Substitutions in a minibinder against Pseudomonas RNA 2',3'-cyclic phosphodiesterase

The target is RNA 2',3'-cyclic phosphodiesterase from Pseudomonas: MPTPSLRLFFALPLPGSIASAMANWRDTLDCGGQPVAVTNLHLTLAFLGSQPSERLDDLFALADGIRADAFPLHLDRLGLWQQGLLHLAPSQPPAALRDLAATLVERLDAAGFPQERRAYRPHVTLARRARRLPEGAPQTFDWVADRFTLFSSENQEDRLHYRAVHSWPLRADDSNARFTQ

The starting binder is: GESERGNTLTSTVEVPESEAAAVADALVKAYGDDKDVESLEVRIEDAPRPKYKNVYYRIRYKDFEALGNPDGQHDLADDAENIIDKAIAAARQ

Folding the sequences together gives this model.
Amino acid sequence: MPTPSLRLFFALPLPGSIASAMANWRDTLDCGGQPVAVTNLHLTLAFLGSQPSERLDDLFALADGIRADAFPLHLDRLGLWQQGLLHLAPSQPPAALRDLAATLVERLDAAGFPQERRAYRPHVTLARRARRLPEGAPQTFDWVADRFTLFSSENQEDRLHYRAVHSWPLRADDSNARFTQ
Amino acid sequence: GESERGNTLTSTVEVPESEAAAVADALVKAYGDDKDVESLEVRIEDAPRPKYKNVYYRIRYKDFEALGNPDGQHDLADDAENIIDKAIAAARQ
Repeated sequence: MPTPSLRLFFALPLPGSIASAMANWRDTLDCGGQPVAVTNLHLTLAFLGSQPSERLDDLFALADGIRADAFPLHLDRLGLWQQGLLHLAPSQPPAALRDLAATLVERLDAAGFPQERRAYRPHVTLARRARRLPEGAPQTFDWVADRFTLFSSENQEDRLHYRAVHSWPLRADDSNARFTQ
Repeated sequence: GESERGNTLTSTVEVPESEAAAVADALVKAYGDDKDVESLEVRIEDAPRPKYKNVYYRIRYKDFEALGNPDGQHDLADDAENIIDKAIAAARQ
């Protein structure tokens, strides 16, 4: 019997309050598109596509070895790409974000998971097939990325749903850490 | 086929044989006349599991900004998956 396949990607999840605020703000925009469901908002680190489910242990092992610090995110730039991909992005991506994405891509490639090799442009996709870029300064969103997650894209009742398969913490600033426990 | 990373989405979806034509038709309708798409290939192939088919598709986009980043494939794959989901839902009605 063939092994079931999963459509997988690594991403930074948004805190629920940030995702809700972002979706509410996005819904005030007159972009003419199909909004991404609030629970599906994310910032992609690496895309895997369809993979045999038996490869999950390989993915867990390579991600378990990643050590990276938590970092602030400041999303402040609204953009529109062809295919109507409306997105919010950091105008100044943190080096820690780029380093984490590069580390994932490098380890995935070394483990035999094909990866695209080009400039990383982090963003949160807000809507697809949008017809226009709204004018004016966008609302900005700030939070601390404190984990990265392996997601599986699944069909659930006619809707695309991203299921968190496993999450890995990003380390708090250890230089000031003091523990009494 | 040819590896034109960043501007080509190649994927296969396994569906019940009764849904395969609807999925293939939806992909052709969505991308066949799309001005951003340079070429489209859609095939229905036998799947190892009985009463299932594999719908193979390859969408080659003209160069544009989304294809200039490492997660551009993700956004394009989500678009195709939404189209497939809608086709499956319609076929089951």

All structures and binding effects here are computed rather than measured.

The first design makes D71->S in the binder's second helix, where aspartate grazes target T44, Y120, R121 and H123. This variant is predicted to bind more tightly than the start and becomes the reference, the design on which further substitutions are built and judged. Serine rests against target T44 and hydrogen-bonds to H123, while binder D75 gains a salt bridge to target R128. The smaller side chain may let the helix seat better.

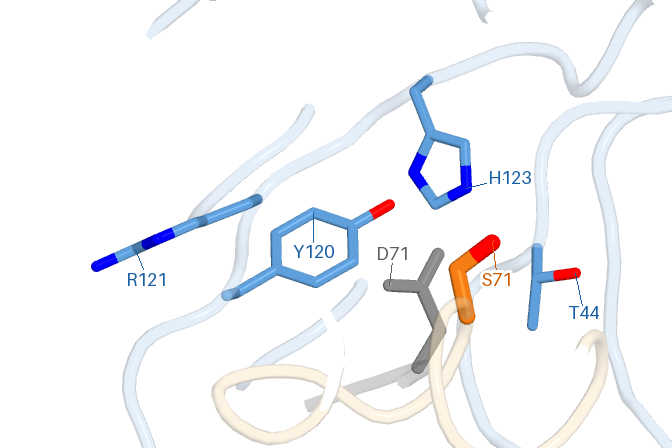
D71->S with target T44, Y120, R121 and H123; the old side chain is gray, the new orange and the target residues blue. Dashes in these pictures mark polar contacts in a single prediction; a bond that most other predictions lack is treated as absent in the text.

D75->Y replaces a second-helix aspartate that touches target L85, hydrogen-bonds to H123 and T125, and pairs with R128. In the model, it looks like neither a better nor a worse binder than the reference. Tyrosine loses the salt bridge but hydrogen-bonds to the target backbone at Q83, G84 and R129, which may compensate.

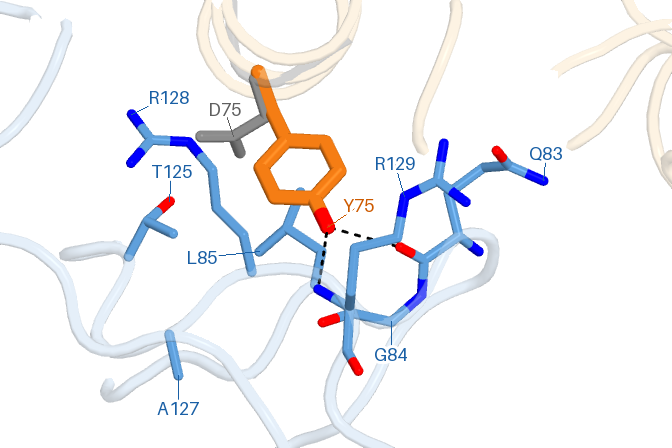
D75->Y with target Q83, G84, L85, T125, R128 and R129.

F64->I alters a binder loop residue that only brushes target Q82. The predicted binding verdict is neutral. Isoleucine sits against that glutamine, suggesting the aromatic ring is dispensable.

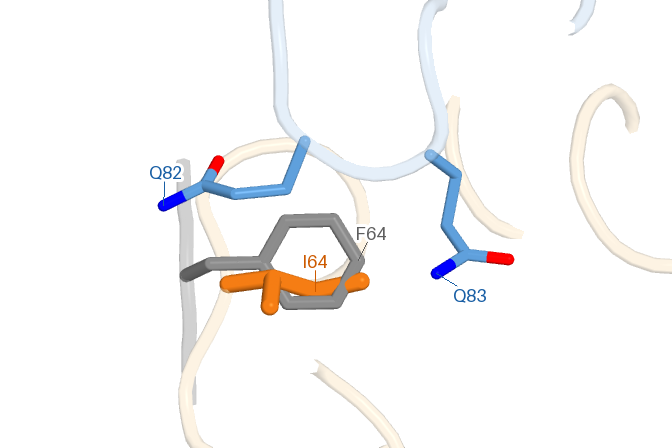
F64->I with target Q82 and Q83.

Y31->R changes a first-helix tyrosine in faint contact with target Q83 and R129. The variant is predicted to bind far less tightly than the reference. It cannot be placed reliably on the target, so contacts offer no explanation; tyrosine may support the binder's own fold.

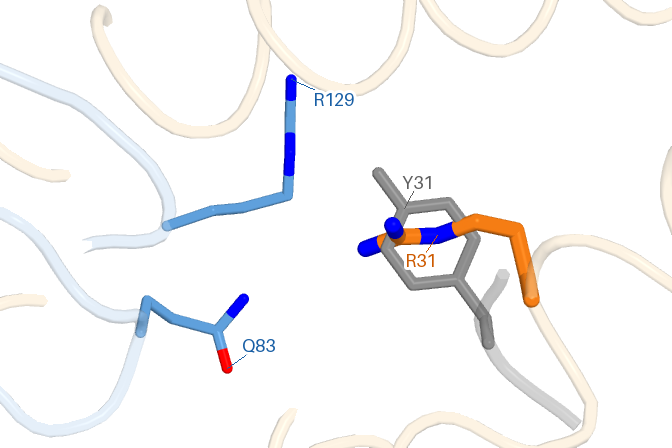
Y31->R with target Q83 and R129.

N69->E changes a binder loop residue lying against target Y120 and R121. It looks like a worse binder in the prediction. Glutamate forms a salt bridge with target R121 and touches W81, but the binder shifts, perhaps because the longer side chain fits poorly.

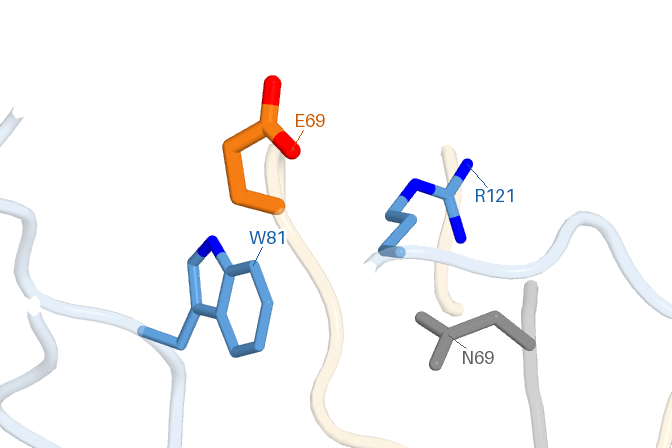
N69->E with target W81 and R121, the old binder overlaid on the new pose.

A66->D puts a charge on a loop position that scarcely reaches target W81. The computed verdict on binding is neutral. Aspartate finds no lasting partner, and the binder moves, with contacts gained and lost elsewhere apparently balancing.

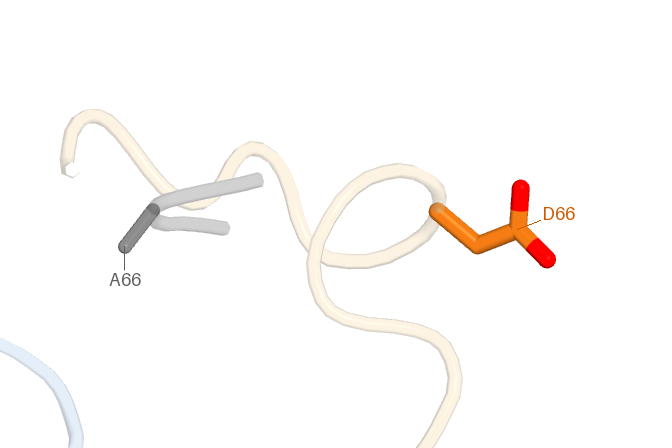
A66->D, the old binder overlaid on the new pose, with no target residue close enough to draw.

D85->L replaces a second-helix aspartate that hydrogen-bonds to target N155. The variant is expected to bind more tightly and becomes the reference. Leucine lies across target N155, D158, R159 and L160. Covering a leucine and the carbon portions of its polar neighbors probably outweighs the lost hydrogen bond.

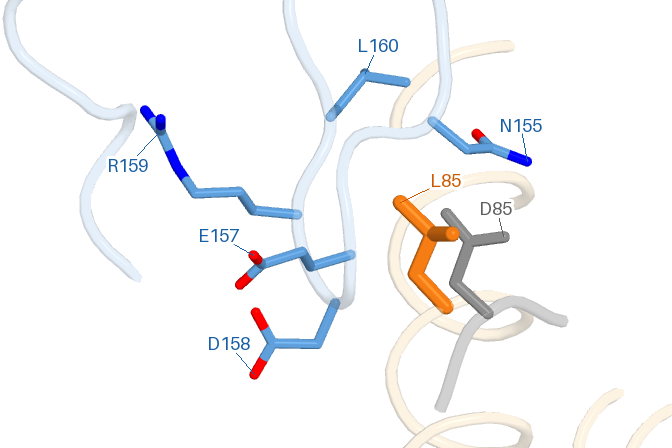
D85->L with target N155, D158, R159 and L160.

D75->Q swaps in a neutral amide for the aspartate bonded to target H123, T125 and R128. It looks like a much worse binder in the model. Glutamine hydrogen-bonds to target T125 and R128, but loses the salt bridge and the H123 bond. Unlike tyrosine, it seems to offer little in exchange.

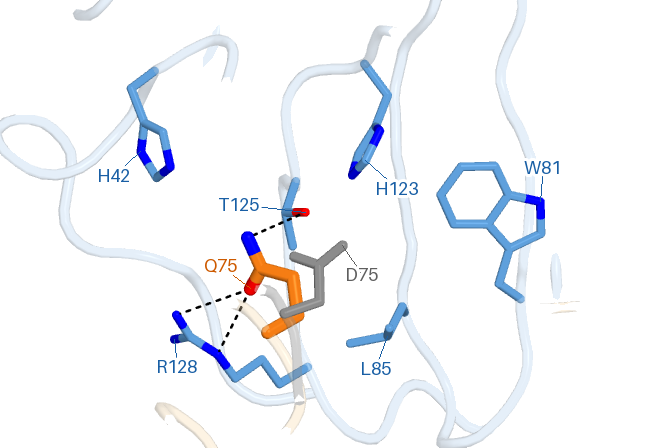
D75->Q with target L85, H123, T125 and R128.

N69->G removes a loop side chain that, in this reference, touches target Y120 and hydrogen-bonds to the A119 backbone. The predicted verdict is favorable, and the design becomes the reference. Glycine merely skims target R121, but binder A66 gains a backbone hydrogen bond with target Q82, and binder L67 meets target Q83. Given the glutamate result, a small, flexible residue probably helps this loop settle.

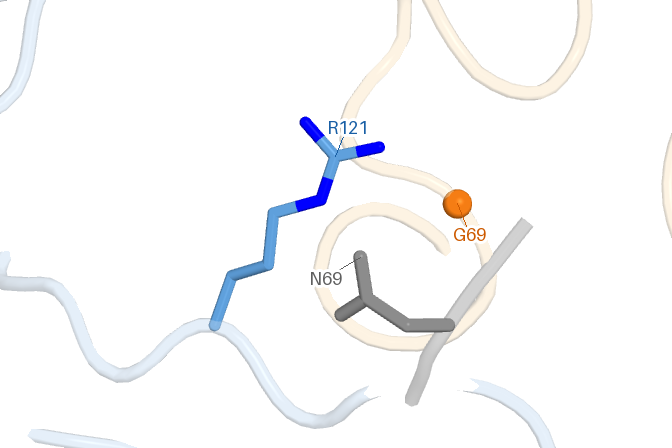
N69->G with target R121, the old binder overlaid on the new pose.

S71->P replaces the binder serine, now hydrogen-bonded to the backbone of target R121. The variant is predicted to bind less tightly than the reference. Proline contacts target Q82, L85 and R118, while binder E65 loses its salt bridge to target R118 and binder A66 its backbone bond to target Q82. The rigid ring, lacking a hydroxyl, may unsettle the adjoining loop.

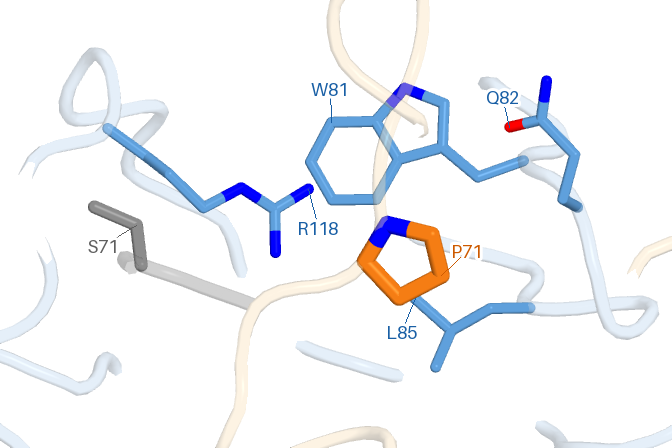
S71->P with target W81, Q82, L85 and R118, the old binder overlaid on the new pose.

R92->L changes an arginine at the second helix's end that pairs with target D158. It looks neither better nor worse in the prediction. Leucine makes no persistent contact, so that peripheral salt bridge probably contributes little.

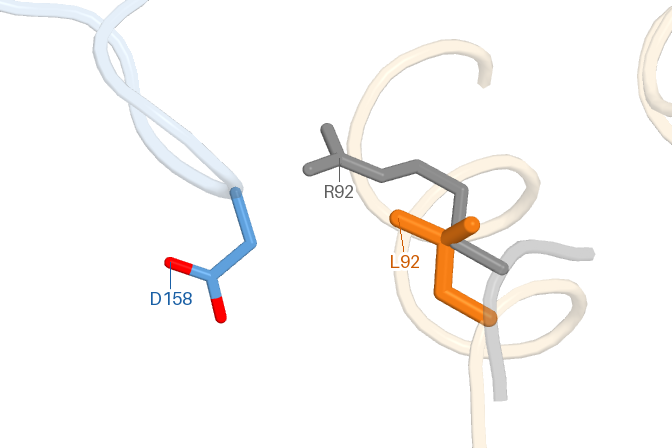
R92->L with target D158.

E4->F replaces a first-strand glutamate resting on target F47. The computed binding verdict is favorable, making this the reference. Phenylalanine only grazes target F47 and E116, but binder E2 gains a salt bridge to target R7 and backbone hydrogen bonding with S50. The benefit may be indirect, through better placement of the strand.

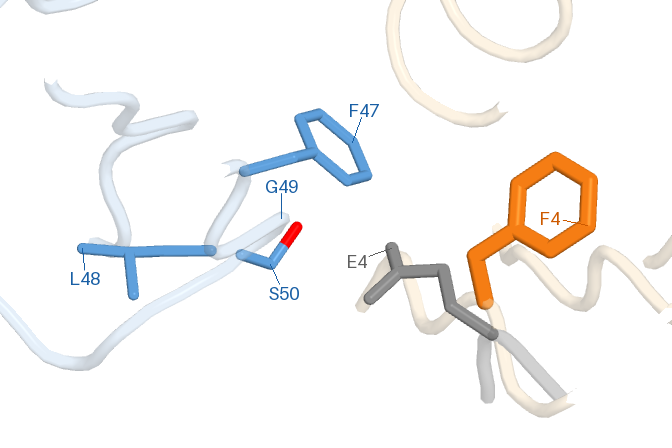
E4->F with target F47, L48, G49 and S50.

E81->Y exchanges a second-helix glutamate lying against target R7 and L160 for an aromatic residue. The variant is predicted to bind about as tightly as the reference. Tyrosine keeps both contacts and adds a hydrogen bond to the backbone of target N155, but binder D75 and D78 lose their salt bridges to target R128. The gain and the losses may cancel.

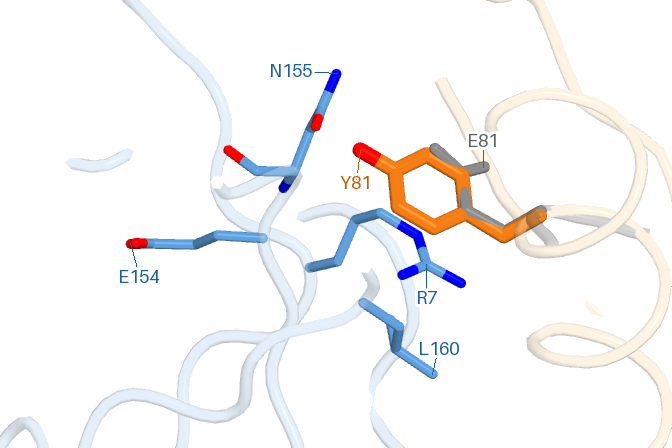
E81->Y with target R7, E154, N155 and L160.

D75->L puts a nonpolar side chain where aspartate bonds to target H123, T125 and R128. In the model, it looks like a far worse binder than the reference. Leucine touches target L85, H123 and T125 but makes none of those bonds, probably leaving the polar partners covered and unsatisfied. Backbone hydrogen bonds to target S50 and Q82 also disappear elsewhere in the interface.

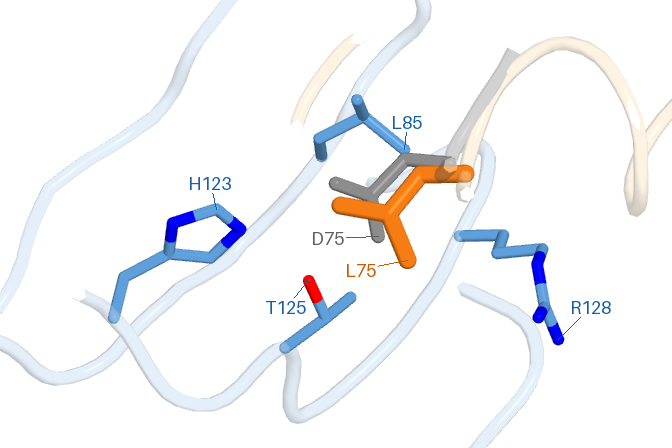
D75->L with target L85, H123, T125 and R128.

D34->K reverses the charge of a binder loop residue that hydrogen-bonds to target Q83. The predicted binding verdict is unfavorable. Lysine bonds to the backbone of that glutamine and lies against target R129, while binder D36, E65 and A66 lose polar links to target Q83, R121 and Q82, respectively. A long, positive side chain beside an arginine may disturb the way these loops meet the target.

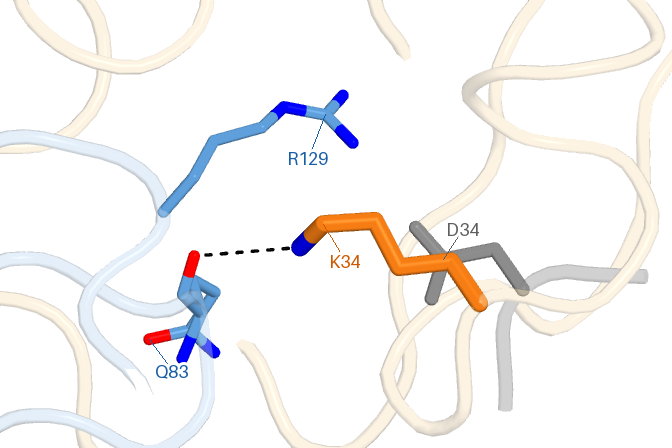
D34->K with target Q83 and R129.

S71->D returns the starting aspartate to a position where serine hydrogen-bonds to the backbone of target R121. The variant is expected to bind less tightly than the reference. Aspartate contacts target T44 and Y120 and hydrogen-bonds to H123, but the R121 bond goes, as does the backbone link between binder A66 and target Q82. Together with the proline result, this suggests a preference for a small, uncharged hydrogen-bond donor.

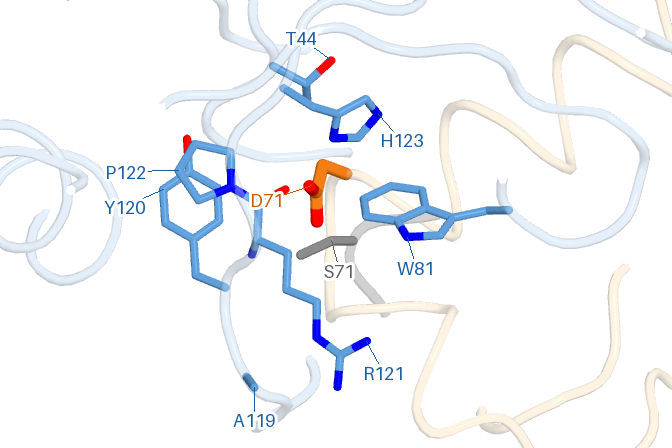
S71->D with target T44, Y120, R121 and H123.

K86->Y changes a second-helix lysine that only just reaches target Q34. In the prediction, it looks like neither a better nor a worse binder. Tyrosine holds no consistent contact with the target, so this position probably lies outside the working interface.

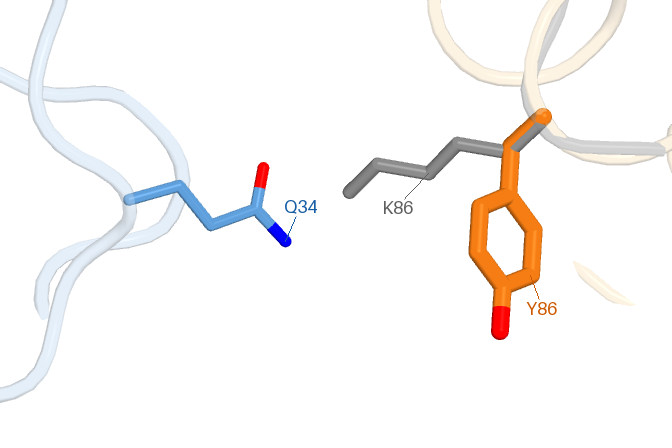
K86->Y with target Q34.

H74->Q replaces a second-helix histidine that nestles against target F9, H42 and F47 and hydrogen-bonds to T44. The computed binding verdict is neutral, and the reference stands. Glutamine still meets both phenylalanines and hydrogen-bonds to target H42 and Y162 instead, apparently supplying a similar mix of packing and polar contact.

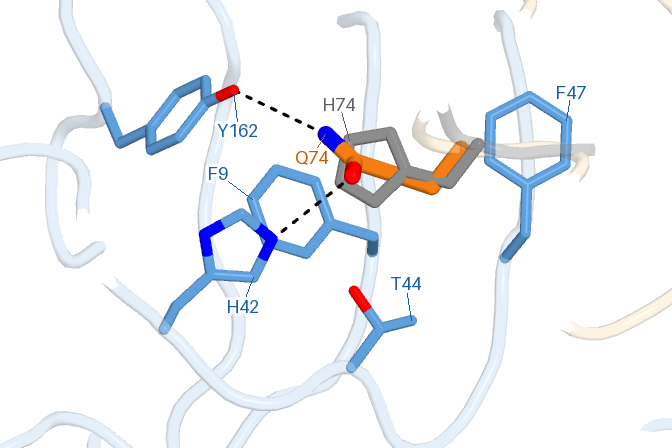
H74->Q with target F9, H42, T44, F47 and Y162.

The best design overall carries E4->F, N69->G, D71->S and D85->L. It is predicted to bind far better than the start, and its interface is modelled with confidence. Its sequence is: GESFRGNTLTSTVEVPESEAAAVADALVKAYGDDKDVESLEVRIEDAPRPKYKNVYYRIRYKDFEALGGPSGQHDLADDAENIILKAIAAARQ

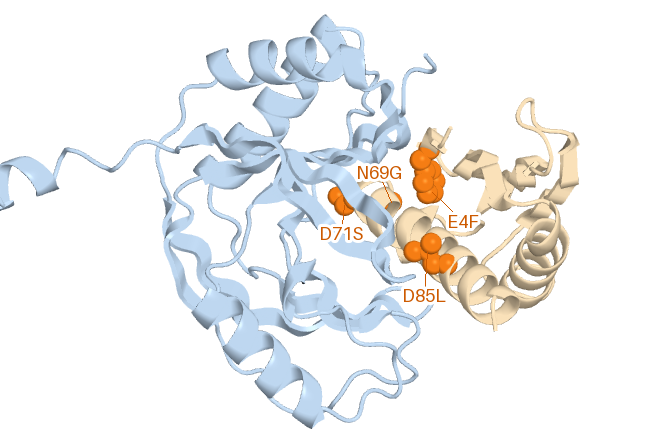
The whole final complex, with the target pale blue, the binder pale orange and the side chains that differ from the start as orange spheres.

The predictions favor a binder whose second helix presents acidic side chains to the target's arginines. Binder D75 pairs with target R128 and hydrogen-bonds to H123 and T125. Glutamine and leucine there are heavily penalized, while tyrosine, which finds other hydrogen bonds, breaks even. Binder D78 and D79 extend this network to target R7 and R129, though neither is tested by substitution. Nearby, binder position 74 accepts histidine or glutamine against target F9 and F47, and position 85 does better with leucine than aspartate over target N155 and D158 through L160.

Around the start of that helix, the predictions favor small residues, with glycine at binder position 69 and serine at 71, which seem to let the preceding loop engage target Q82 and Q83. Phenylalanine is preferred to glutamate at binder position 4, possibly because it helps binder E2 reach target R7 and S50. Binder positions 64, 66, 81, 86 and 92 each tolerate the one substitution tried, without gain. Besides glutamine or leucine at 75, the predictions argue against arginine at 31, lysine at 34, glutamate at 69, and proline or aspartate at 71.